A tryptophan near the end of the target's chain stands out on the surface this binder has to cover: it is broad, flat and greasy, with charged arginines for neighbors. The target is a Uma2 family endonuclease from Streptomycetaceae, and the binder is a small protein of three helices. All structures and outcomes here are computed by a structure prediction model; no assay has measured them, and whether any of these proteins really binds is unknown.

Target sequence: MAVEVTSWGSDTVRRDHVEKPRAYAETGIPLYLLIDRAKCEVSVYSQPNGQRYESIHIVPYGTDIALPDPVGITLPTEVLKDWVR

Starting binder sequence: NSDDEDAGRRFNLTPLIPPPEDISADLILRAIRAMIRALDEAEDYEDIIRLLRIEKRRLIEETESERERRFLSDVFDTTIRIEKRMFRLRRRR

Here is the predicted structure of the unmutated complex.
């Protein structure tokens, strides 16, 4: 599992949403969790195929999101609203 | 020291009831907060790696479960490895 948190710069946002997920998928990391502080969203990328993740689930802060195997839990995201600083 | 680690693994024959596992949402949220702190406090790339290692050590020291310690190590080591790779690729290209 990998966890990534976005920074605020426009170039960094593109890199965190395009380049990093691609790098994790090419490495075969089963689960990639992206905390997007600009949009206040949580994204779960799963099912890497050696090029990209084939499954992406996105919820806004405050909505629980499932982390599939190998983690297998539901993550609450309301508390992330407090960590925007 | 390695003998103690091997003995500890053998002593972990506790049946997994419930199975188990027990990577809690709280643990994941603590890891996320630690990564946010490292990102917000870092002044440059080397600070990001250094602060991630400090946060990794701190969380593992607070964690009693061997399974949870391995999860934290995997998460932080993977994140650090990919950050290093992304940084090297940009400097070389």
């Amino acid at each position: 599992m990998a966890v990534e948190v976005t920074s605020w710069g426009s170039d960094t946002v593109r890199r965190d949403h395009v380049e990093k997920p691609r790098a994790y998928a090419e490495t075969g990391i089963p689960l990639y969790l992206l905390i997007d502080r600009a949009k206040c969203e949580v994204s779960v990328y799963s099912q890497p195929n050696g090029q990209r993740y084939e499954s992406i689930h996105i919820v806004p802060y405050g909505t629980d999101i499932a982390l599939p195997d190998p983690v297998g839990i539901t993550l609450p995201t309301e508390v992330l609203k407090d960590w925007v600083r | 020291n390695s003998d103690d680690e091997d003995a500890g693994r053998r002593f972990n024959l506790t049946p997994l009831i419930p199975p188990p596992e027990d990577i809690s949402a709280d643990l994941i949220l603590r890891a996320i907060r630690a990564m946010i702190r490292a990102l917000d406090e870092a002044e440059d790339y080397e600070d990001i790696i250094r602060l991630l290692r400090i946060e990794k050590r701190r969380l593992i020291e607070e964690t009693e479960s061997e399974r949870e310690r391995r999860f934290l190590s995997d998460v932080f080591d993977t994140t650090i490895r990919i950050e290093k790779r992304m940084f090297r690729l940009r400097r070389r290209r």

The tryptophan is Trp83. In the starting model, the binder's Ile32, Arg33 and Ile36, all on helix 1, pack against it. Helix 1 also covers the target's Ile73 and Leu75, while helix 3 runs past Met1, Val3, Ala23 and Tyr24. Each mutant below is compared with the running best, which changes only when a mutant is predicted to beat it.

## Mutant 1: positions 29, 74, 83 and 90

I'd be much obliged if you could tell me whether Leu29Gln + Asp74Glu + Glu83Leu + Arg90Ser improves the affinity of this binder for the target.

Prediction: No, affinity drops sharply, and the starting design stays the running best. In it, Leu29 packs on the target's Leu75 and Val79, Asp74 hydrogen-bonds to the backbone of Met1, Glu83 forms a salt bridge with Lys20, and Arg90 lies along Arg15. With all four edits the model finds no reliable placement for the binder, so no new contacts can be read. Putting polar glutamine in a greasy spot probably hurts, but the edits cannot be separated.

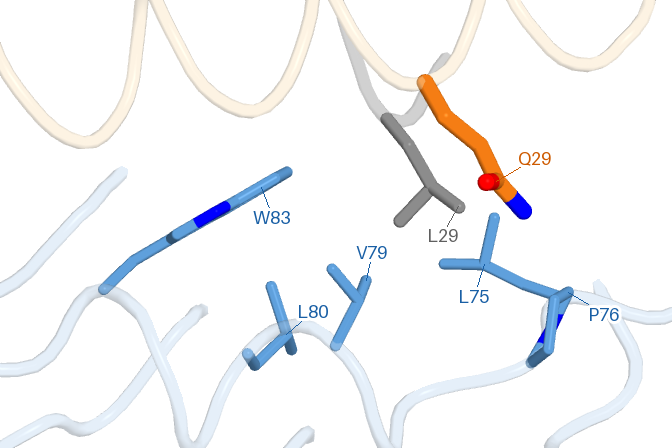
Leu29Gln laid onto the earlier design's pose, with the old side chain gray, the new one orange and the target's Leu75, Pro76, Val79, Leu80 and Trp83 blue. These views use one predicted model apiece and draw its polar contacts as dashes; some don't hold up in repeat predictions, and the text doesn't count them.

## Mutant 2: positions 36 and 82

Does Ile36Met + Ile82Met improve complementarity at the interface with the target?

Prediction: Yes, binding improves, and this mutant becomes the running best. On helix 1, Ile36 packs on the target's Val5 and Trp83; Met36 keeps both and adds Arg37. On helix 3, Ile82 touches Ala23, Tyr24 and Thr27; Met82 keeps the first two and exchanges Thr27 for Lys20. Methionine's longer side chain likely helps it reach these neighbors, though the pair was tested only together.

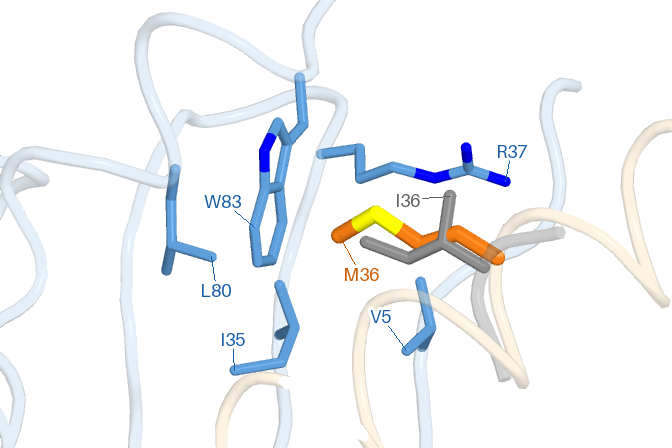
Ile36Met, with the target's Val5, Ile35, Arg37, Leu80 and Trp83.

## Mutant 3: positions 32 and 67

Would Ile32Lys + Arg67Gln strengthen how the binder grips the target?

Prediction: No, binding stays roughly where it was, and the running best is kept. Ile32, on helix 1, packs on the target's Ile35 and Trp83. Lys32 loses Trp83 but packs on Leu33 and Ile35, and its side chain hydrogen-bonds to the backbone of Leu33. Position 67 has no steady target contact either way. The binder shifts, and Leu29 lets go of Val79 and Met35 of Val3. The new hydrogen bond may offset the lost greasy contact.

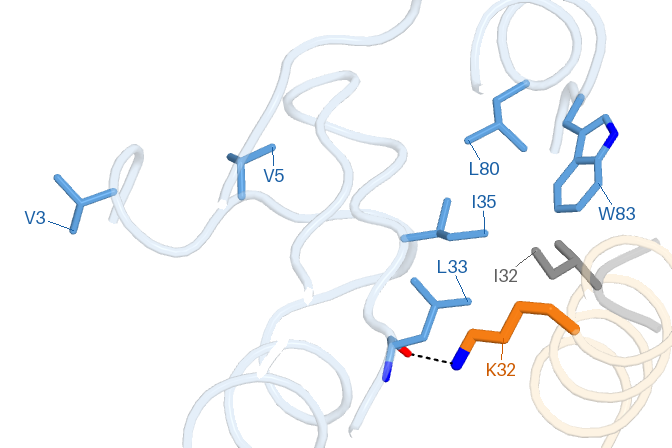
Ile32Lys, with the target's Val3, Val5, Leu33, Ile35, Leu80 and Trp83.

## Mutant 4: positions 29, 33, 40 and 79

Could you kindly tell me whether Leu29Val + Arg33Tyr + Asp40Gln + Thr79Leu improves the affinity of this binder for the target?

Prediction: No, affinity falls a long way, and the running best stands. Tyr33 gains a great deal on paper: where Arg33 packs on Trp83 alone, it also meets the target's Leu75, Val79 and Leu80, and its side chain hydrogen-bonds to the backbone of Pro76. Elsewhere, Val29 trades Val79 for Pro76, Leu79 gives up Thr79's hydrogen bond to the backbone of Val3, and Ile32 leaves Ile35 and Trp83 as the pose shifts. Asp40 had salt bridges with the target's Arg37 and Arg85; neutral Gln40 cannot form them, which probably contributes.

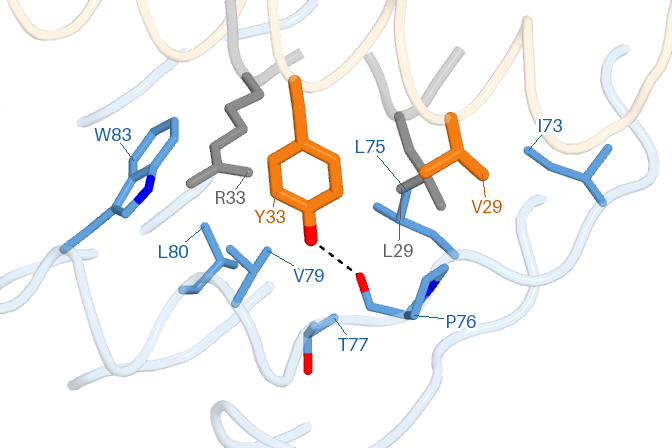
Arg33Tyr and Leu29Val, the old binder laid onto the new pose, with the target's Ile73, Leu75, Pro76, Thr77, Val79, Leu80 and Trp83.

## Mutant 5: positions 33 and 40

Does Arg33Tyr + Asp40Ile improve complementarity at the interface with the target?

Prediction: No, binding worsens greatly, and the running best is unchanged. Tyr33 packs on the target's Leu75 and Val79 and again hydrogen-bonds to the backbone of Pro76, but leaves Trp83. Ile40 packs on Val5, Arg37 and Trp83, and its own backbone hydrogen-bonds to Arg37. The binder shifts, costing Ile32 its contact with Ile35. As in the previous mutant, Asp40's negative charge beside the target's arginines is gone, a likely cost, though Arg33Tyr is also present both times.

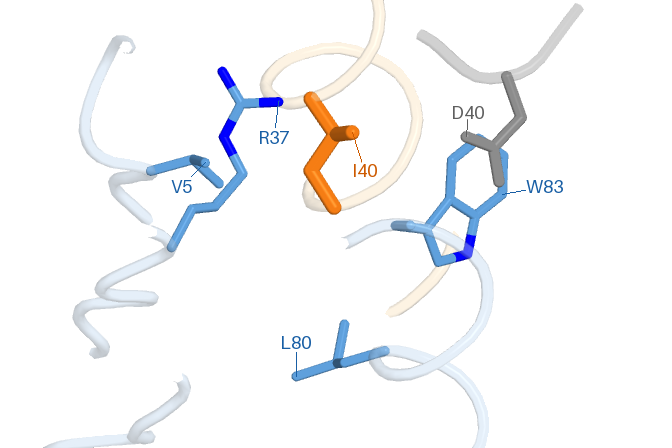
Asp40Ile, the old binder laid onto the new pose, with the target's Val5, Arg37, Leu80 and Trp83.

## Mutant 6: positions 39, 40, 82 and 85

Would Leu39Ile + Asp40Leu + Met82Ile + Arg85Gln strengthen how the binder grips the target?

Prediction: No, it weakens the grip severely, and the running best remains. Before the edits, Leu39 packs on the target's Val5, Asp40 pairs with Arg37 and Arg85, Met82 packs on Lys20, Ala23 and Tyr24, and the binder's own Arg85 forms a salt bridge with Glu26. Afterwards no placement can be trusted. Two charged partners are removed at once, which may be part of the trouble; the contacts cannot say which edit matters most.

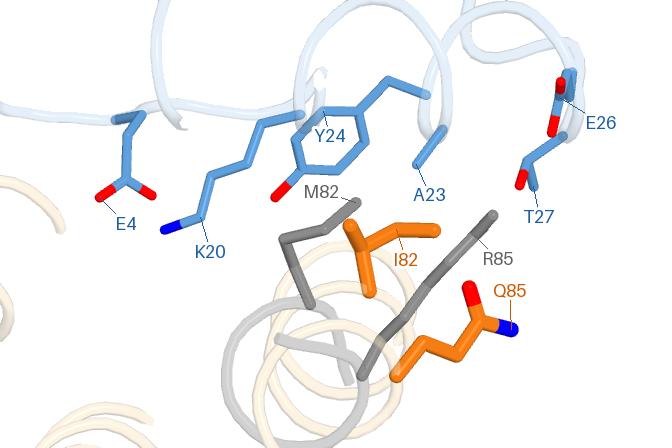
Met82Ile and Arg85Gln, with the target's Glu4, Lys20, Ala23, Tyr24, Glu26 and Thr27.

## Mutant 7: positions 4, 18, 21 and 31

Please tell me, if you would, whether Asp4Ala + Pro18Arg + Glu21Ala + Ala31Ile improves the affinity of this binder for the target.

Prediction: Yes, affinity improves, and this mutant is the new running best. Positions 4, 18 and 21 lie in loops and have no steady target contact before or after. On helix 1, Ala31 touches nothing, whereas Ile31 packs on the target's Val3. Nearby, Ile23 gains Val71 and Ile28 exchanges Ile73 for Leu67, while Asp40 keeps Arg37 but loses the target's Arg85. The larger greasy side chain at 31 plausibly helps, but no mutant tests it alone.

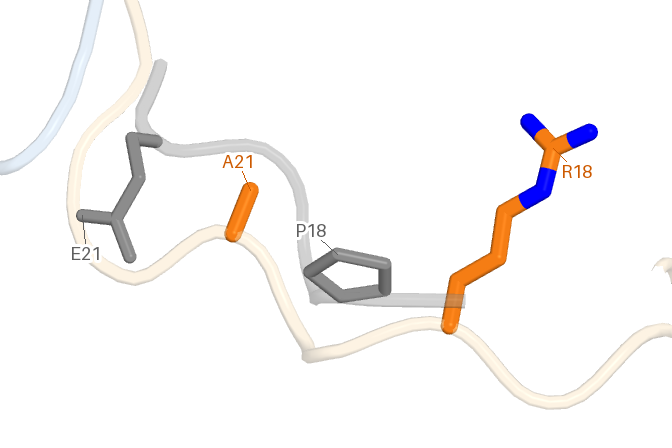
Pro18Arg and Glu21Ala, the old binder laid onto the new pose, with no target residue close enough to be drawn.

## Mutant 8: positions 23, 35, 36 and 71

Does Ile23Val + Met35Gln + Met36Arg + Phe71Ser improve complementarity at the interface with the target?

Prediction: No, binding worsens by a large margin, and the running best holds. Val23 loses its hold on the target's Val71. Gln35 still packs on Val3 and adds a side-chain hydrogen bond to its backbone. Arg36 keeps Arg37 and Trp83 but drops Val5, and Ser71, on helix 3, no longer reaches Met1 as Phe71 did. Arg36 sets positive charge against the target's positive Arg37, a likely penalty among several changes.

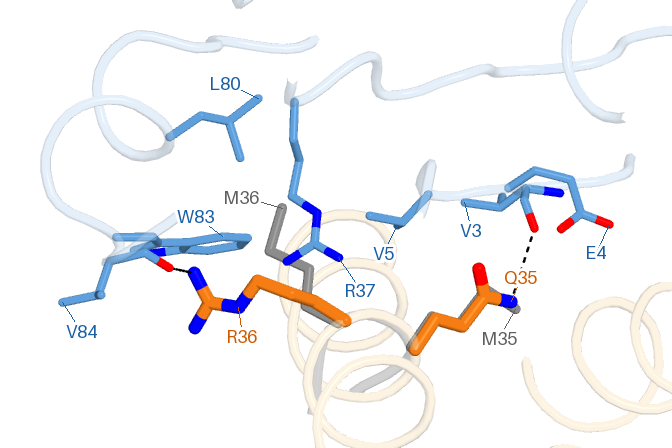
Met36Arg and Met35Gln, with the target's Val3, Glu4, Val5, Arg37, Leu80, Trp83 and Val84.

## Mutant 9: positions 1 and 48

Would Asn1Ser + Ile48Tyr strengthen how the binder grips the target?

Prediction: Yes, it strengthens binding, and this mutant becomes the running best. Position 1 is in a loop and position 48 on helix 2, and neither has a steady target contact before or after. The differences appear elsewhere: Leu39 now packs on the target's Ser7, and Val75 adds Met1 to Val3. These small changes do not really explain the gain.

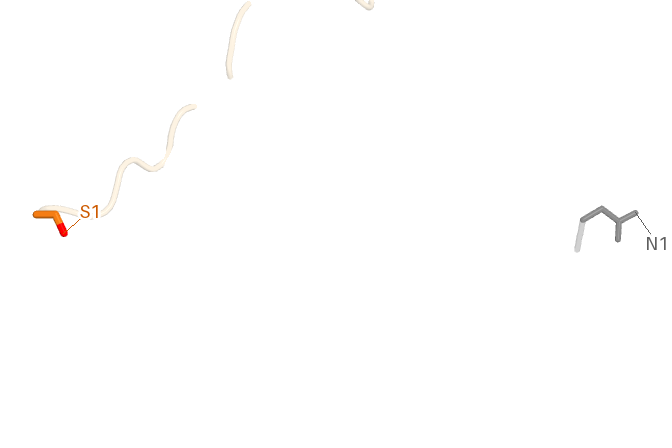
Asn1Ser, the old binder laid onto the new pose, with no target residue close enough to be drawn.

## Mutant 10: positions 41 and 54

I'd be grateful to know whether Glu41Gly + Ile54Val improves the affinity of this binder for the target.

Prediction: No, affinity is steady, and the running best is kept. Glu41, on helix 1, and Ile54, on helix 2, have no steady target contact, and neither do their replacements. The one recorded change is that Val75 loses Met1. Little change is unsurprising when both edits sit away from the target.

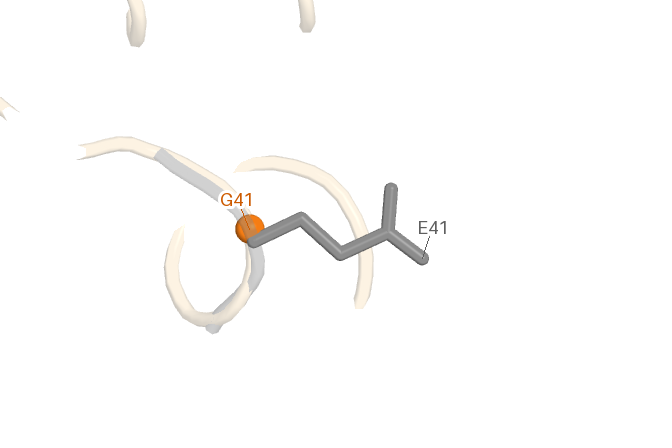
Glu41Gly, with no target residue close enough to be drawn.

## Mutant 11: positions 36, 39, 75 and 85

Does Met36Leu + Leu39Trp + Val75Trp + Arg85Met improve complementarity at the interface with the target?

Prediction: No, binding worsens heavily, and the running best stays. Leu36 keeps the target's Arg37 and Trp83 but loses Val5. Trp39 moves from Ser7 to Trp8. On helix 3, Trp75 has no steady contact where Val75 packed on Met1 and Val3, and Met85 loses the salt bridge with Glu26. The pose shifts, and Ile31 and Phe71 lose their partners, Val3 and Met1. Tryptophan may simply be too bulky for position 75, though four edits share the result.

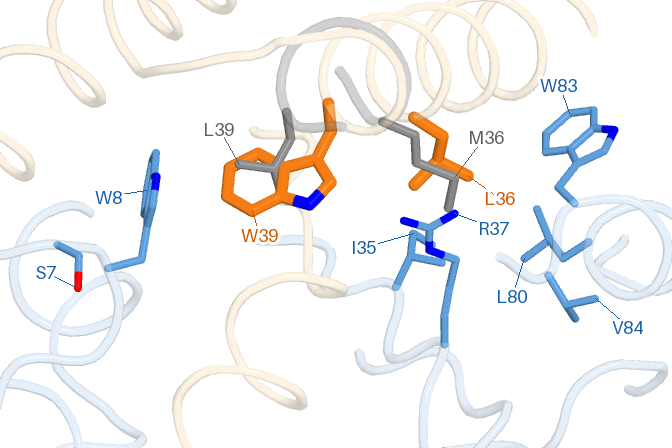
Met36Leu and Leu39Trp, with the target's Ser7, Trp8, Ile35, Arg37, Leu80, Trp83 and Val84.

## Mutant 12: positions 25 and 40

Would Ala25Leu + Asp40Gln strengthen how the binder grips the target?

Prediction: No, it weakens the grip badly, and the running best is unchanged. Ala25, on helix 1, only grazes the target's Ile73 to Pro76 stretch; Leu25 packs firmly on Ile73, Leu75 and Pro76. Gln40 swaps the salt bridge with Arg37 for a side-chain hydrogen bond to the backbone of Trp83. Ile28 leaves Leu67 and Leu75 for Val71 and Ile73, and Leu29 loses Val79. Losing the negative charge opposite Arg37 is again a probable cost, but Ala25Leu may share the blame.

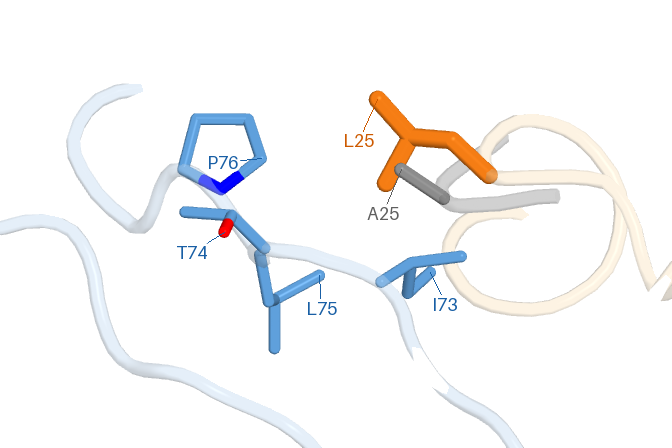
Ala25Leu, with the target's Ile73, Thr74, Leu75 and Pro76.

## Mutant 13: positions 32, 39, 75 and 90

Might I ask whether Ile32Leu + Leu39Gly + Val75Ile + Arg90Gly improves the affinity of this binder for the target?

Prediction: No, affinity is steady, and the running best remains. Leu32 keeps the target's Leu33, Ile35 and Trp83 and adds Val3 and Val5. Gly39 scarcely meets Ser7, Ile75 keeps Met1 and Val3, and Gly90 takes away a positive charge that sat near Arg15. Ile31 loses Val3, and Thr78 loses Ala2 and Ile29. Gains and losses may cancel.

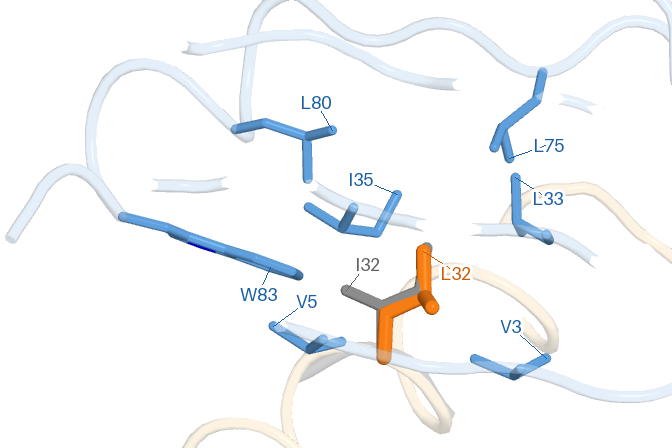
Ile32Leu, with the target's Val3, Val5, Leu33, Ile35, Leu75, Leu80 and Trp83.

## Mutant 14: positions 5 and 34

Does Glu5Ala + Ala34Gly improve complementarity at the interface with the target?

Prediction: No, binding is unchanged, and so is the running best. Position 5 is in a loop and position 34 on helix 1; neither has a steady target contact before or after, and no other contact changes. That fits the flat result.

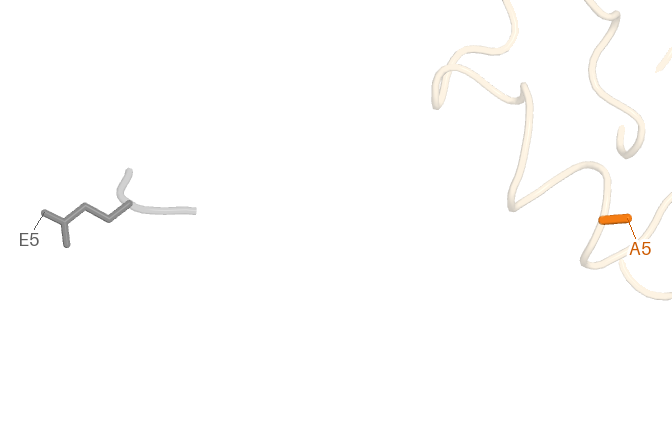
Glu5Ala, the old binder laid onto the new pose, with no target residue close enough to be drawn.

## Mutant 15: positions 32 and 83

Would Ile32Met + Glu83Asn strengthen how the binder grips the target?

Prediction: No, it weakens the grip, and the running best stands. Met32 keeps all of Ile32's contacts and adds the target's Leu75 and Leu80. On helix 3, Glu83 has a salt bridge with Lys20 despite lying near the like-charged Glu4; Asn83 hydrogen-bonds to both. Ile31 loses Val3, and Thr78 loses Ala2 and Tyr24. Uncharged asparagine cannot replace the salt bridge, a likely reason for the loss.

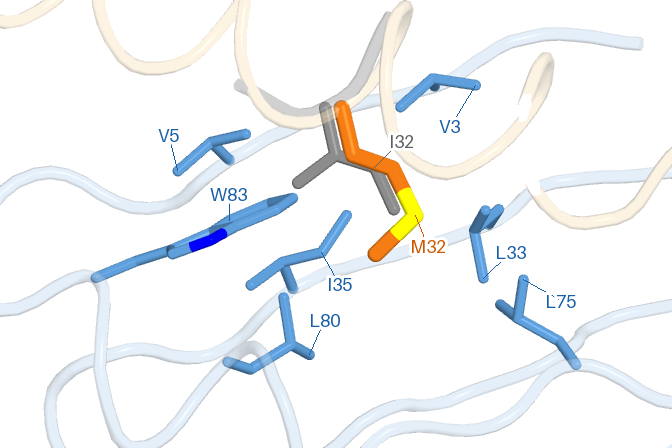
Ile32Met, with the target's Val3, Val5, Leu33, Ile35, Leu75, Leu80 and Trp83.

## Mutant 16: positions 39 and 85

Would you be so good as to tell me whether Leu39Ala + Arg85Phe improves the affinity of this binder for the target?

Prediction: No, affinity is steady, and the running best is kept. Ala39 gives up Ser7 and makes only slight contact with the target's Val5 and Arg37. Phe85 replaces a salt bridge with Glu26 by packing on Ala23. Met35 gains Val5, while Ile28 loses Leu67 and Val75 loses Met1. The greasy contact at 85 may make up for the lost charge pair.

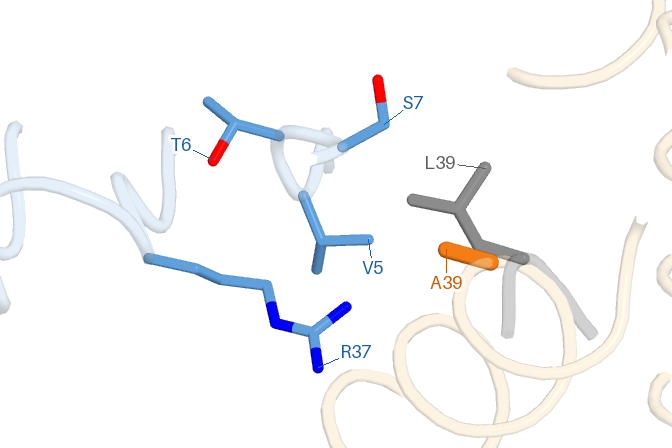
Leu39Ala, with the target's Val5, Thr6, Ser7 and Arg37.

## Mutant 17: positions 39 and 73

Does Leu39Ala + Ser73Arg improve complementarity at the interface with the target?

Prediction: No, binding is unchanged, and the running best remains. Ala39 again makes only slight contact, here with the target's Val5, Ser7 and Arg37. Position 73, on helix 3, has no steady target contact with either residue. Met35 gains Val5 and Ala25 firms up on Pro76, while Val75 loses Met1. Leu39 probably contributes little, since trimming it costs nothing visible here.

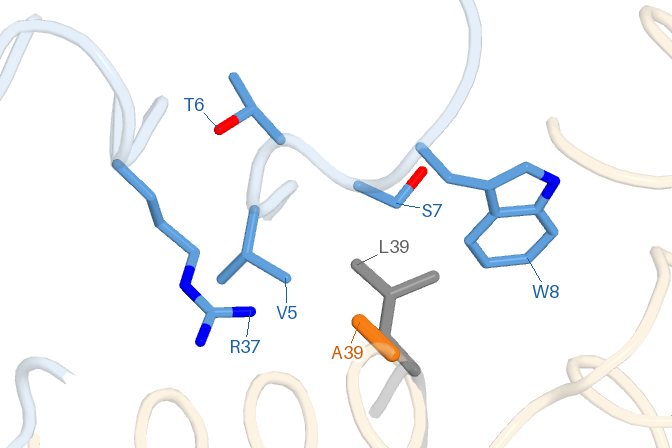
Leu39Ala, with the target's Val5, Thr6, Ser7, Trp8 and Arg37.

## Mutant 18: positions 25, 28, 32 and 85

Would Ala25Phe + Ile28Asn + Ile32Leu + Arg85Leu strengthen how the binder grips the target?

Prediction: No, it weakens the grip drastically, and the running best is unchanged. Ile28, on helix 1, packs on the target's Met1, Leu67 and Leu75; Ile32 covers Leu33, Ile35 and Trp83; Arg85 pairs with Glu26. With the edits, no dependable placement emerges. Polar Asn28 facing greasy residues is a plausible culprit, and Ile32Leu a less likely one, since it sat in an earlier mutant that held steady.

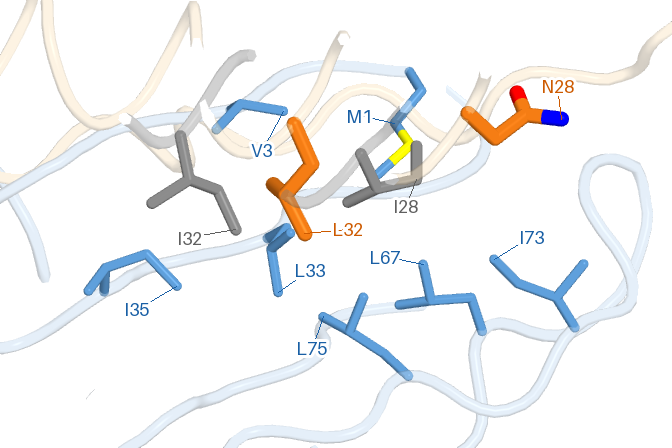
Ile32Leu and Ile28Asn laid onto the earlier design's pose, with the target's Met1, Val3, Leu33, Ile35, Leu67, Ile73 and Leu75.

## The final design

The overall best is mutant 9, which carries Asn1Ser, Asp4Ala, Pro18Arg, Glu21Ala, Ala31Ile, Ile36Met, Ile48Tyr and Ile82Met. It is predicted to bind far better than the starting design.

Final binder sequence: SSDAEDAGRRFNLTPLIRPPADISADLILRIIRAMMRALDEAEDYEDYIRLLRIEKRRLIEETESERERRFLSDVFDTTIRMEKRMFRLRRRR

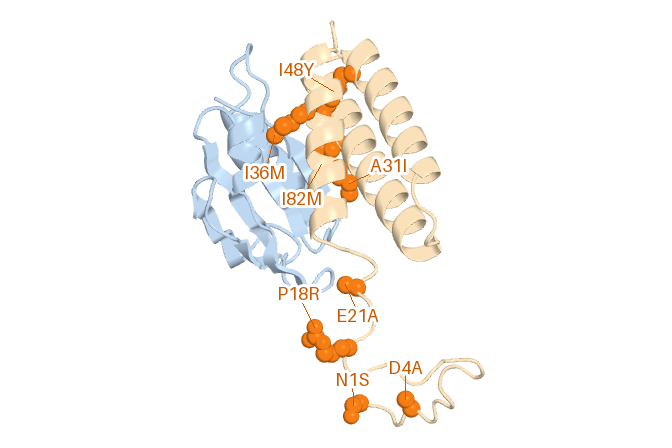
The whole final complex, with the target pale blue, the binder pale orange and the side chains that differ from the start as orange spheres.

## What this target wants from a binder

The predictions favor a greasy helix 1 laid across the target's Val3, Val5, Ile35, Leu75 and Trp83. Positions 28, 29, 31, 32, 35 and 36 carry that face. Medium-sized or long greasy side chains suit it, with methionine at 36 and isoleucine at 31 both part of improved mutants. Position 32 is forgiving: leucine and even lysine hold steady in company. Polar residues at 28 and 29, or arginine at 36, appear only in mutants that fare far worse.

Position 40 favors a negative charge facing Arg37. All four mutants that replace Asp40 are predicted to be far worse, though never with that edit alone. Arg33 is also best left in place, as both mutants with tyrosine there fail badly, each time without Asp40.

On helix 3, the predictions favor Phe71 and a modest greasy residue at 75 near Met1, methionine at 82 beside Ala23 and Tyr24, and glutamate at 83 for Lys20. Position 85 tolerates phenylalanine, so its salt bridge with Glu26 looks replaceable. Position 39 tolerates trimming to alanine or glycine.

What to avoid is polar side chains in the greasy patch, positive charge added beside Arg37, and tryptophan at 75. New contacts alone are no guarantee: several mutants gain them and are still predicted to bind worse. And edits far from the target can matter, as mutant 9 suggests, for reasons the contacts do not show.